The target's only cysteine sits on a helix whose exposed face is otherwise mostly small and greasy, and beside it run loops that carry acidic residues. The protein is the acyl carrier protein MmyA from Actinomycetes, and the binder is an antibody Fv. Acyl carrier proteins ferry growing acyl chains on a flexible arm attached to a serine.

Target sequence: MTESTVARIIAIICEHFDTGDTEVSAATDFESLEFDSLVLVELAVILTREFGVEVTDDELADGRTIGEAAAVVARKSTALAR
Starting design, heavy chain then light chain: VH: EVQLVESGGGLVQPGRSLRLSCAASGFTFSDYFMHWVRQVPGKGLEWVSGITDKGKPLGYVKSVKGRFTISRDNAKNSLYLQMNSLRAEDTALYYCVKLGSDIWDGEDGDSWGQGTLVTVSS VL: DIQMTQSPSTLSASVGDRVTITCRASQSVADLLAWYQQKPGKAPKFLIYKASTLQRGTPSRFSGSGDGTEFSLTISSLQPDDFATYYCLELFSVPHTFGQGTKVEIK

Predicted starting complex, target first:
């Protein structure tokens, strides 16, 4: 189910990107992972595909965290299910 | 039915090493994050470490960082904790845990093993 | 690291009482907070996740509330099976942190 959207996003990030030695949790911001604007576009595409809702790079920018990305996905997934 | 069976605990001297194992069954192990949680008998719970479904460590509690290493072998449905440079304060019952909040496929809830006791004493 | 402070440490209550346990985080953990019940000699049992969502099988007399830094677990009418130690766990930041526990005892 979607109760662990954070864990799914962490798994996606760790699978598709190099996280180095950075600890990965809901608190981790994308800037600390050294995700630049191009990486955020790529991540947004992957999240859109994996969750079936549109996620944009703007929603992942500006010091946002993995937890905030999970909130966007969860909110849009709930709206889609009606 | 989910089963998690820890092993590898025992009595060891400070400075020695132990390797804990957890054998998993009754679920698709490779789909889940896994965790180690420890508890000093009669005391509270302490999260030690966690690992992603693909084997990337999430991190470690400060007191064990640099000494303990979490790992998994998905082909063997097994979770491991390598514990080096053991100290008296590492004495605890160590639980293997599948946290329900980390799962892909819904509301299966948590599963905890029975724990394996590690005693670090002169 | 996030510090999790539970209160009270020990709570004496009678069957039928309404009891409330609180958990306070040193910084926001959003709604990524779980509650566990543990009886002596047993592994912890998962009760509540995402602060307020009951795990399947958790009796409806249990409820959770809060977000951010202040959370509570309430048992609306305490039953004999509810005498145990309760822990909160934040799942927001690594390392994840349990509260120190609240022992609910028979008065």
């Amino acid at each position: 189910m979607t109760e662990s959207t954070v864990a799914r996003i962490i798994a996606i990030i760790c699978e598709h990107f190099d996280t180095g030695d950075t600890e990965v949790s809901a608190a981790t911001d994308f800037e600390s992972l050294e995700f630049d604007s191009l990486v955020l576009v790529e991540l947004a595409v992957i999240l859109t595909r994996e969750f079936g809702v549109e996620v944009t790079d703007d929603e992942l920018a500006d010091g946002r965290t993995i937890g905030e990305a999970a909130a966007v996905v969860a909110r849009k997934s709930t709206a889609l299910a009606r | 039915e989910v089963q998690l069976v820890e092993s590898g605990g025992g009595l060891v001297q400070p400075g020695r090493s132990l390797r804990l194992s957890c054998a998993a069954s009754g679920f698709t192990f490779s789909d889940y994050f896994m965790h180690w949680v420890r508890q000093v008998p009669g005391k509270g719970l302490e999260w030690v470490s966690g690992i992603t479904d693909k084997g990337k460590p999430l991190g470690y509690v400060k007191s064990v960082k640099g000494r303990f290493t979490i790992s998994r072998d998905n082909a063997k449905n097994s979770l491991y904790l390598q514990m080096n440079s053991l100290r008296a304060e590492d004495t605890a019952l160590y639980y293997c845990v599948k946290l329900g909040s980390d799962i892909w496929d819904g509301e299966d809830g948590d599963s905890w093993g029975q724990g394996t006791l590690v005693t670090v004493s002169s | 690291d996030i510090q999790m402070t539970q209160s009270p440490s020990t709570l004496s209550a009678s069957v039928g009482d309404r009891v409330t346990i609180t958990c306070r985080a040193s910084q926001s953990v959003a709604d990524l907070l779980a509650w566990y019940q543990q009886k002596p000699g047993k592994a912890p049992k998962f009760l509540i996740y995402k602060a307020s969502t009951l795990q399947r099988g958790t009796p409806s007399r249990f409820s959770g509330s809060g977000d951010g830094t202040e959370f509570s677990l309430t048992i609306s009418s305490l039953q004999p099976d509810d005498f145990a130690t309760y822990y909160c766990l934040e799942l927001f930041s690594v390392p994840h942190t349990f509260g120190q526990g609240t022992k609910v005892e028979i008065k």

Numbering runs sequentially along each chain. The structures were modelled, and whether a substitution helped or hurt binding was likewise decided by computation, not at the bench.

In the starting model, heavy-chain Phe33 lay against target Ala7, Ile10 and Ala11. Heavy-chain Lys56 covered the cysteine, Cys14, and hydrogen-bonded to Thr19, while heavy-chain Lys65 formed a salt bridge with Glu23. On the light chain, Leu32 touched Val6, Phe92 met Ala26 and Ala27, and Val94 sat against Glu23 and Ser25. Each candidate below altered the working design, meaning the best one so far.

The first candidate carried light-chain Phe92→Gln, in CDR-L3. It ranked far worse by the model, so Phe92 stayed. The phenylalanine had rested on target Ala26 and Ala27, with its backbone hydrogen-bonded to those two residues and to Ser25. The glutamine could not be placed reliably. A polar side chain probably suits this alanine surface poorly.

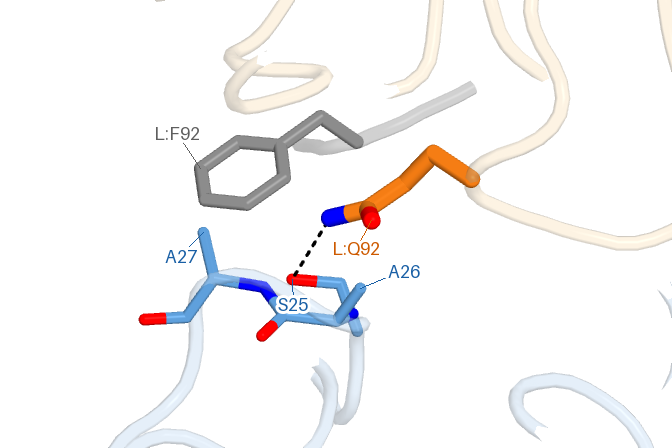
Light-chain Phe92→Gln near target Ser25, Ala26 and Ala27, with the old side chain in gray, the new one in orange and target residues in blue. The close-ups each come from a single predicted structure, whose polar contacts are dashed; the text goes by what most predictions agree on, which may be fewer bonds.

Heavy-chain Asp53→Ser, in CDR-H2, came next. This substitution was predicted to diminish binding greatly and was dropped. Asp53 had made only glancing contact with target Ala11, and the serine model was too uncertain to read. The contacts do not explain so large a drop.

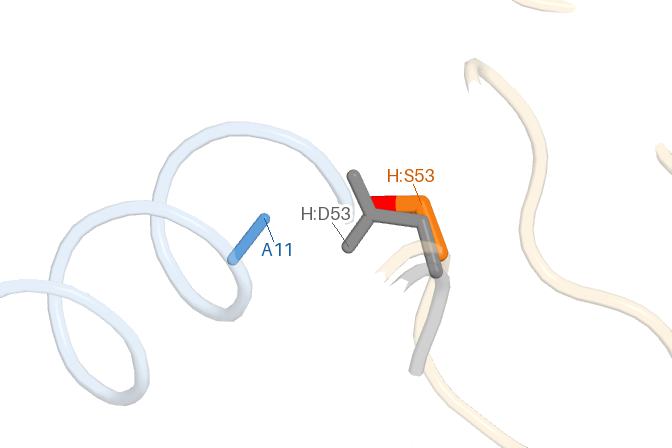
Heavy-chain Asp53→Ser beside target Ala11.

Another candidate paired heavy-chain Lys56→Met in CDR-H2 with Trp104→Tyr in CDR-H3. By the model it was far less likely to bind, and neither substitution was kept. Lys56 had covered target Cys14 and hydrogen-bonded to Thr19; Trp104 had no lasting contact. Methionine cannot replace the lysine's side-chain hydrogen bond, which may have contributed, but the pair was never separated and its pose was unreliable.

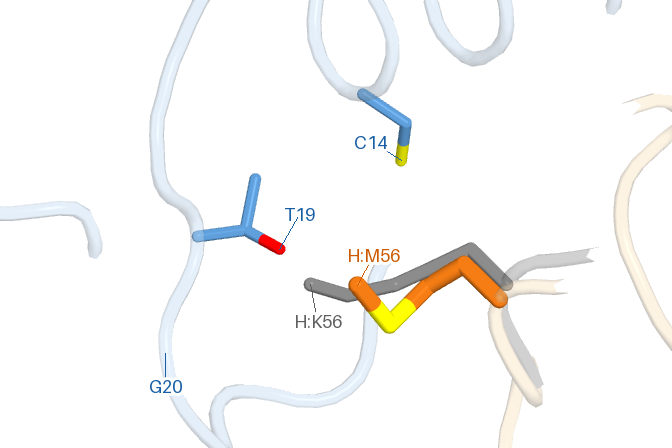
Heavy-chain Lys56→Met, laid onto the earlier design's pose, near target Cys14, Thr19 and Gly20.

In CDR-L1, light-chain Leu32→Met was tried alone. It ranked better and was carried forward. Leucine had touched only target Val6, whereas methionine reached Glu3, Val6 and Ala26. The longer, flexible side chain probably covers more of this mostly nonpolar patch.

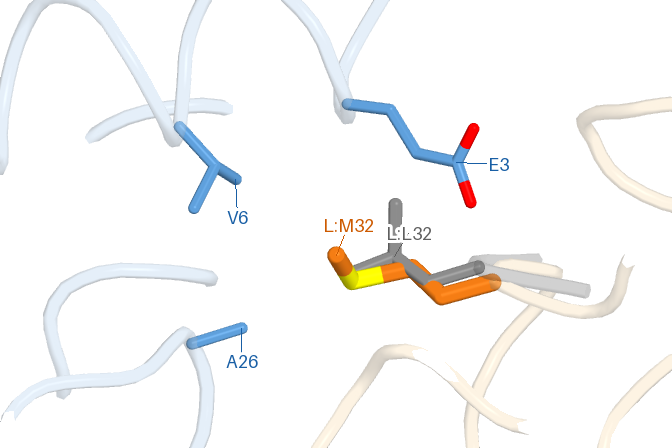
Light-chain Leu32→Met with target Glu3, Val6 and Ala26.

Two heavy-chain substitutions followed together: Phe33→Tyr in CDR-H1 and Leu58→Phe in CDR-H2. The model judged the candidate far less likely to bind, and the working design was unchanged. Phe33 had lain on target Ala7, Ile10 and Ala11, while Leu58 had paired backbone to backbone with Val24. No dependable pose emerged. Tyrosine's added hydroxyl may fit badly against the greasy helix, though Phe58 could equally be at fault.

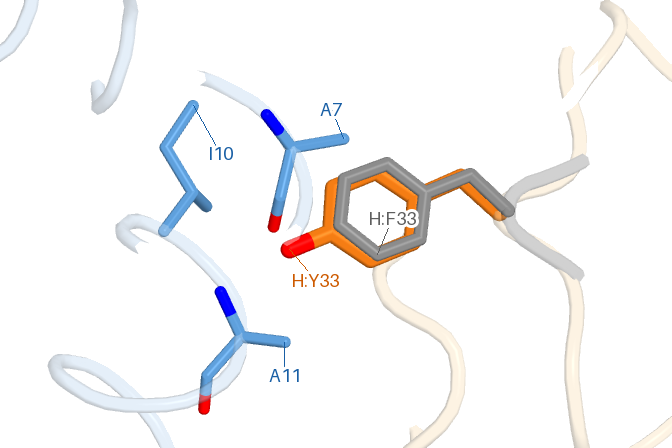
Heavy-chain Phe33→Tyr, laid onto the earlier design's pose, with target Ala7, Ile10 and Ala11.

Heavy-chain Phe33→Leu was then combined with light-chain Val94→Thr, in CDR-L3. Predicted binding fell sharply, and both were rejected. The original residues had covered Ala7, Ile10 and Ala11 in one place, and Glu23 and Ser25 in the other. Leucine lacks the aromatic ring and threonine is more polar than valine; either loss might matter, but the uncertain model cannot say which.

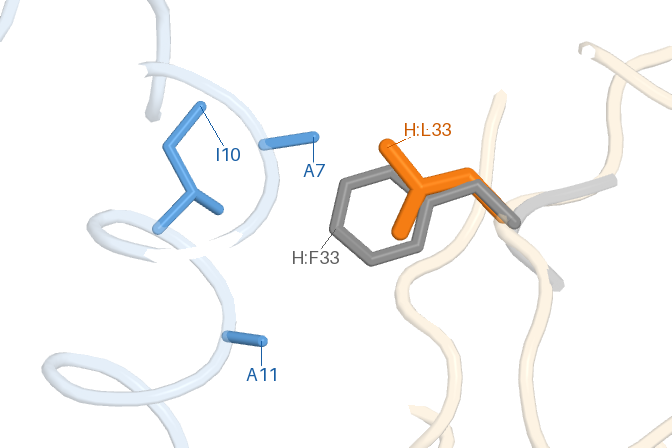
Heavy-chain Phe33→Leu, laid onto the earlier design's pose, with target Ala7, Ile10 and Ala11.

A further candidate joined heavy-chain Ile103→Gln, in CDR-H3, to light-chain Phe92→Trp. It was predicted to boost binding, and both substitutions entered the working design. Ile103 had only brushed target Ser4, while Gln103 settled against Glu3. Trp92 kept the backbone bonds to Ser25, Ala26 and Ala27, held its place on the two alanines and added Gly67. The larger aromatic surface plausibly helped, but the glutamine may share the credit.

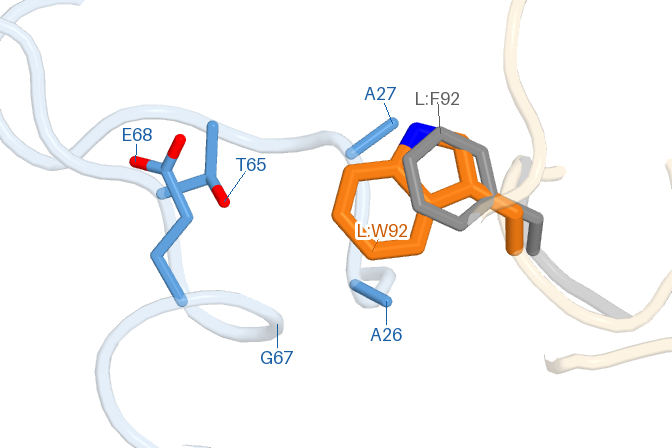
Light-chain Phe92→Trp with target Ala26, Ala27, Thr65, Gly67 and Glu68.

Neighboring light-chain residues in CDR-L3 changed next, Ser93→Leu and Val94→Glu. The candidate ranked far worse, and neither was retained. Ser93 had grazed target Ser25 and Ala27; Val94 had rested on Glu23 and Ser25, with a backbone hydrogen bond to Ser25. The new side chains could not be positioned with confidence. Placing a glutamate near the target's Glu23 probably invites repulsion, though Leu93 was not tested separately.

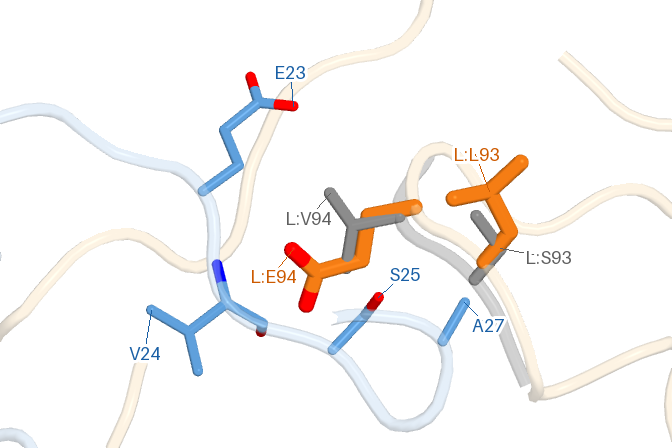
Light-chain Ser93→Leu and Val94→Glu near target Glu23, Val24, Ser25 and Ala27.

At heavy-chain position 58, Leu58→Trp was tested by itself. The model expected a large loss of binding, so leucine remained. Its backbone pairing with target Val24 disappeared, and the tryptophan lay on Ile10 instead. Heavy-chain Gln103 also lost its contact with Glu3. The bulk of tryptophan probably disturbed the backbone's approach.

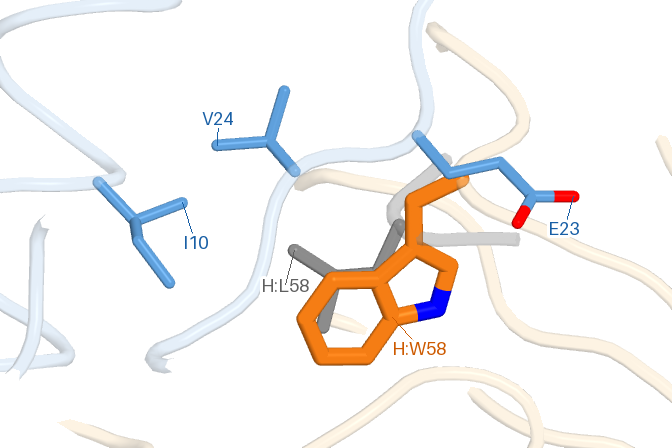
Heavy-chain Leu58→Trp with target Ile10, Glu23 and Val24.

The adjacent heavy-chain residue was altered in Gly59→Phe, also in CDR-H2. This candidate was far less likely to bind, by the model, and was set aside. Glycine had just grazed target Glu23, and phenylalanine gave no trustworthy pose. A large nonpolar ring is probably a poor match for that charged neighbor.

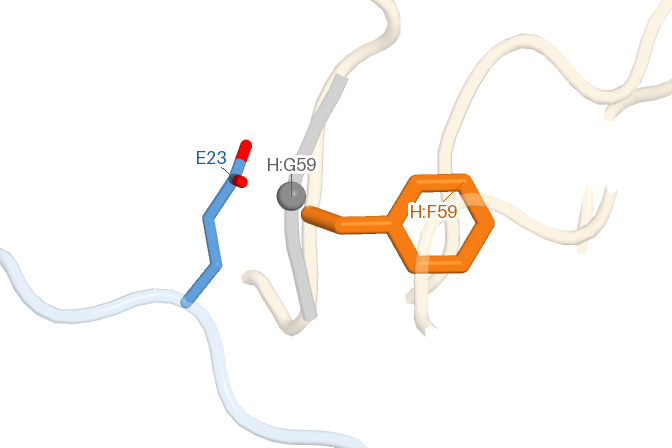
Heavy-chain Gly59→Phe, laid onto the earlier design's pose, beside target Glu23.

Heavy-chain Thr52→Val, in CDR-H2, was paired with light-chain Ser93→Met. Together they ranked better, and both were kept. Thr52 had made slight contact with target Ile10 and Cys14; Val52 sat firmly on Cys14. Met93 likewise turned a marginal touch into a settled contact with Ala27. Heavy-chain Lys54 gained Glu15, while Gln103 lost Glu3. Swapping polar side chains for nonpolar ones probably suits these surfaces, but the two effects cannot be divided.

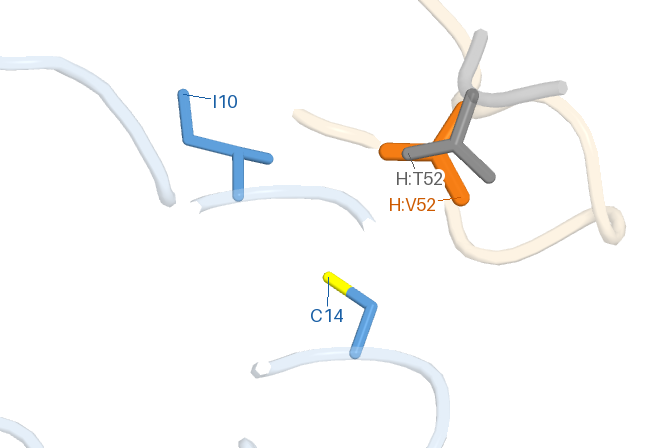
Heavy-chain Thr52→Val with target Ile10 and Cys14.

On the heavy chain, Phe33→Arg was combined with Leu58→Ile. Binding was predicted to diminish severely, and the pair was discarded. Phe33 had covered Ala7, Ile10 and Ala11; Leu58 had both touched Val24 and paired with its backbone. Neither replacement could be placed reliably. Arginine's charge probably sits badly on the nonpolar helix, although Ile58 may have added to the damage.

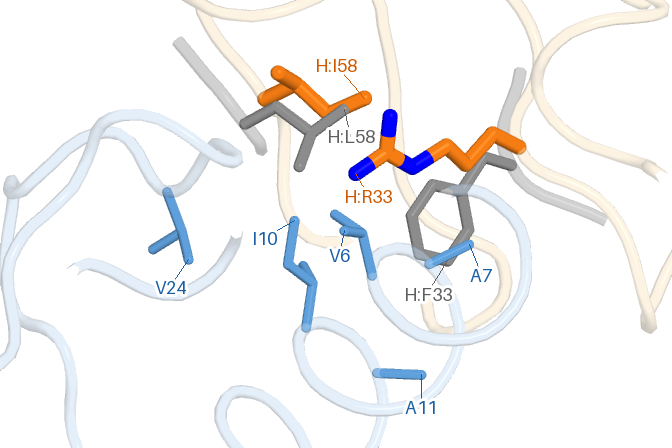
Heavy-chain Phe33→Arg and Leu58→Ile with target Val6, Ala7, Ile10, Ala11 and Val24.

Heavy-chain Gln103→Ile, a return to the starting residue, came with light-chain Val94→Lys. The candidate ranked far worse and was not adopted. Ile103 gained a backbone hydrogen bond to target Ser4, but Lys94 kept only Ser25, losing Glu23 and the backbone bond. Heavy-chain Leu58 also lost both its contacts with Val24. Lysine's opposite charge evidently did not secure Glu23 in this model; which substitution did the harm is unresolved.

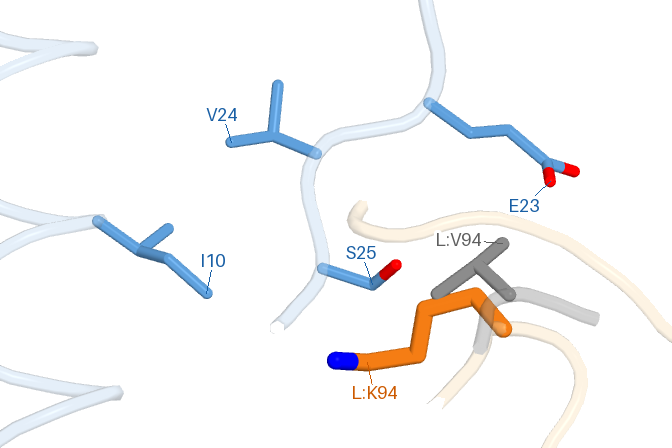
Light-chain Val94→Lys with target Ile10, Glu23, Val24 and Ser25.

Two CDR-H2 substitutions, heavy-chain Asp53→Arg and Leu58→Ile, were then made together. By the model, binding became far less likely, and the working design stood. Yet Arg53 formed salt bridges with target Glu3 and Glu15, and Gln103 gained contacts with Glu3, Ser4 and Ala7. Ile58 kept the backbone pairing with Val24 but lost its side-chain contact. That small loss does not account for the size of the drop.

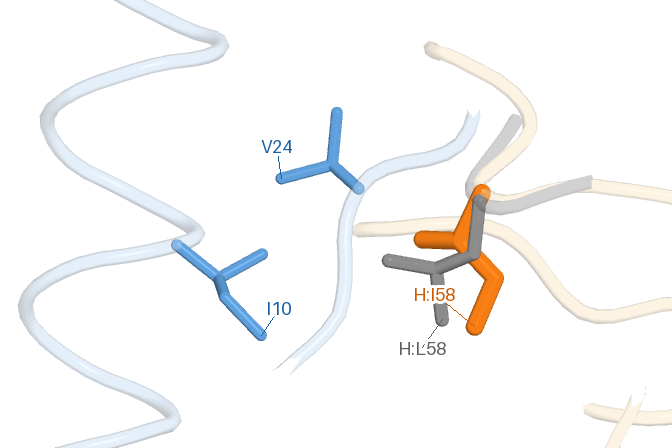
Heavy-chain Leu58→Ile with target Ile10 and Val24.

Light-chain Trp92→Leu was examined alone. It was predicted to weaken binding greatly, so tryptophan stayed. Leucine preserved the backbone bonds to Ser25, Ala26 and Ala27 and still touched both alanines, but it lost Gly67. The missing aromatic surface is the likeliest reason.

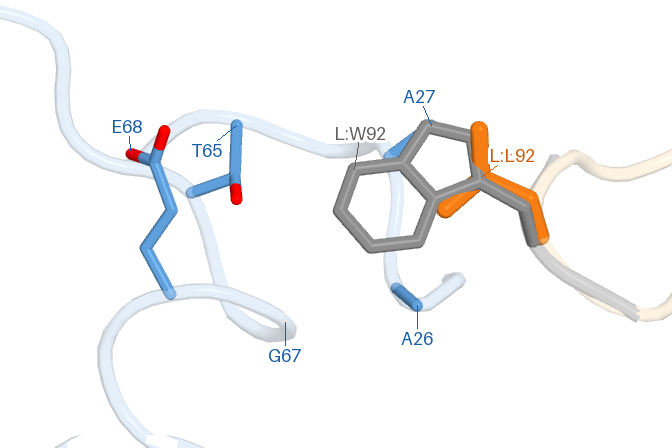
Light-chain Trp92→Leu with target Ala26, Ala27, Thr65, Gly67 and Glu68.

Heavy-chain Phe33→Trp, another single substitution, ranked worse, though not drastically so, and was declined. Tryptophan still touched Ala7 and Ile10 but lost Ala11. Gln103 gained Ser4 and Ala7, and Trp104 gained Met1, while Leu58 lost its side-chain contact with Val24. The larger ring system was probably too big for the space phenylalanine filled.

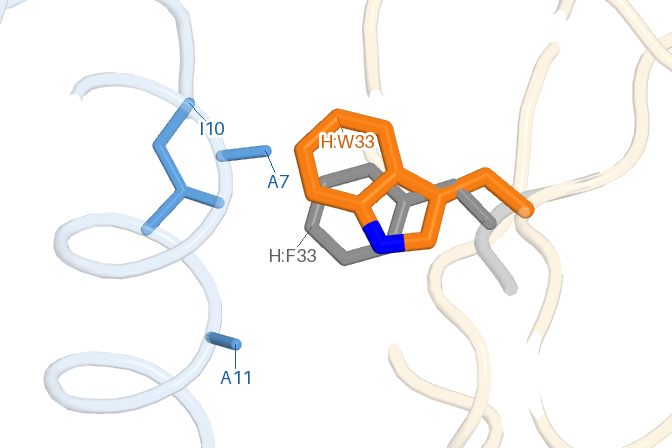
Heavy-chain Phe33→Trp with target Ala7, Ile10 and Ala11.

Heavy-chain Gly59→Thr was joined by Asp105→Asn, in CDR-H3. The model called predicted binding essentially unchanged, and the pair was not carried forward. Thr59 gained contact and a hydrogen bond with Glu23. Against that, Asn105 lost Asp105's contact with Thr2, Leu58 lost Val24, and light-chain Val94 lost Glu23. Gains and losses may simply have balanced.

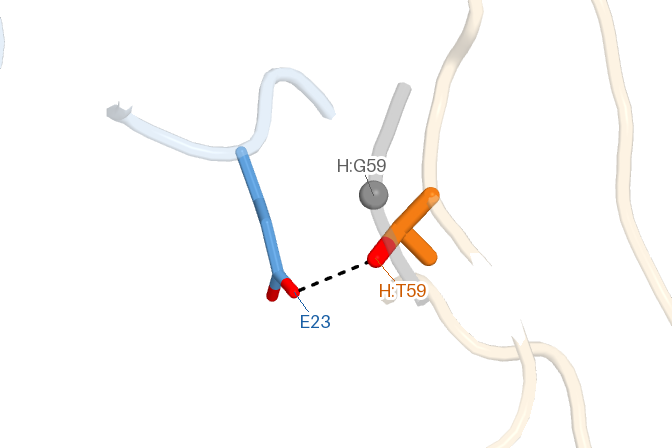
Heavy-chain Gly59→Thr beside target Glu23.

In CDR-H1, heavy-chain Tyr32→Leu accompanied Phe33→Ile. The candidate was less likely to bind, by the model, and was turned down. Residue 32 had no lasting target contact before or after. Ile33 held only Ala7, giving up Ile10 and Ala11, probably because it is smaller than phenylalanine and lacks the ring.

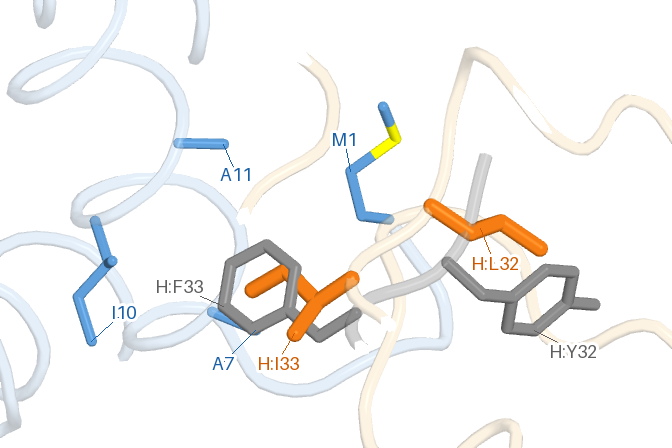
Heavy-chain Tyr32→Leu and Phe33→Ile with target Met1, Ala7, Ile10 and Ala11.

The best design overall was therefore the one carrying heavy-chain Val52 and Gln103 with light-chain Met32, Trp92 and Met93. It was predicted to bind far better than the start.

Final design, heavy chain then light chain: VH: EVQLVESGGGLVQPGRSLRLSCAASGFTFSDYFMHWVRQVPGKGLEWVSGIVDKGKPLGYVKSVKGRFTISRDNAKNSLYLQMNSLRAEDTALYYCVKLGSDQWDGEDGDSWGQGTLVTVSS VL: DIQMTQSPSTLSASVGDRVTITCRASQSVADMLAWYQQKPGKAPKFLIYKASTLQRGTPSRFSGSGDGTEFSLTISSLQPDDFATYYCLELWMVPHTFGQGTKVEIK

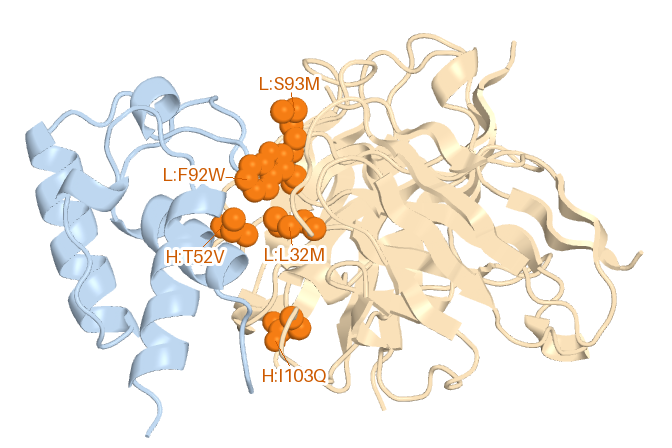
The whole final complex, with the target in pale blue, the binder in pale orange and side chains that differ from the start as orange spheres.

For this target, the predictions favor a nonpolar core with charge kept to its edges. Heavy-chain position 33 wants phenylalanine against Ala7, Ile10 and Ala11: tryptophan alone ranked worse, as did tyrosine, leucine, arginine and isoleucine in combinations. Light-chain position 92 wants a broad aromatic, ideally tryptophan, over Ala26, Ala27 and Gly67; glutamine and leucine each fared badly alone. Methionine suits light-chain position 32. Val52 on Cys14 and Met93 on Ala27 look favorable, but only as a pair.

Heavy-chain Leu58 is best kept beside Val24, avoiding tryptophan in particular; the evidence against phenylalanine and isoleucine is mixed with other substitutions. Valine also looks safest at light-chain position 94, though its replacements were never tested alone. Heavy-chain Lys65 can pair with Glu23 and Lys54 can lie against Glu15, while Lys56 is worth keeping over Cys14, with less certainty. Avoid phenylalanine at heavy-chain position 59, and leave Asp53 alone, even though its contacts do not reveal why it matters.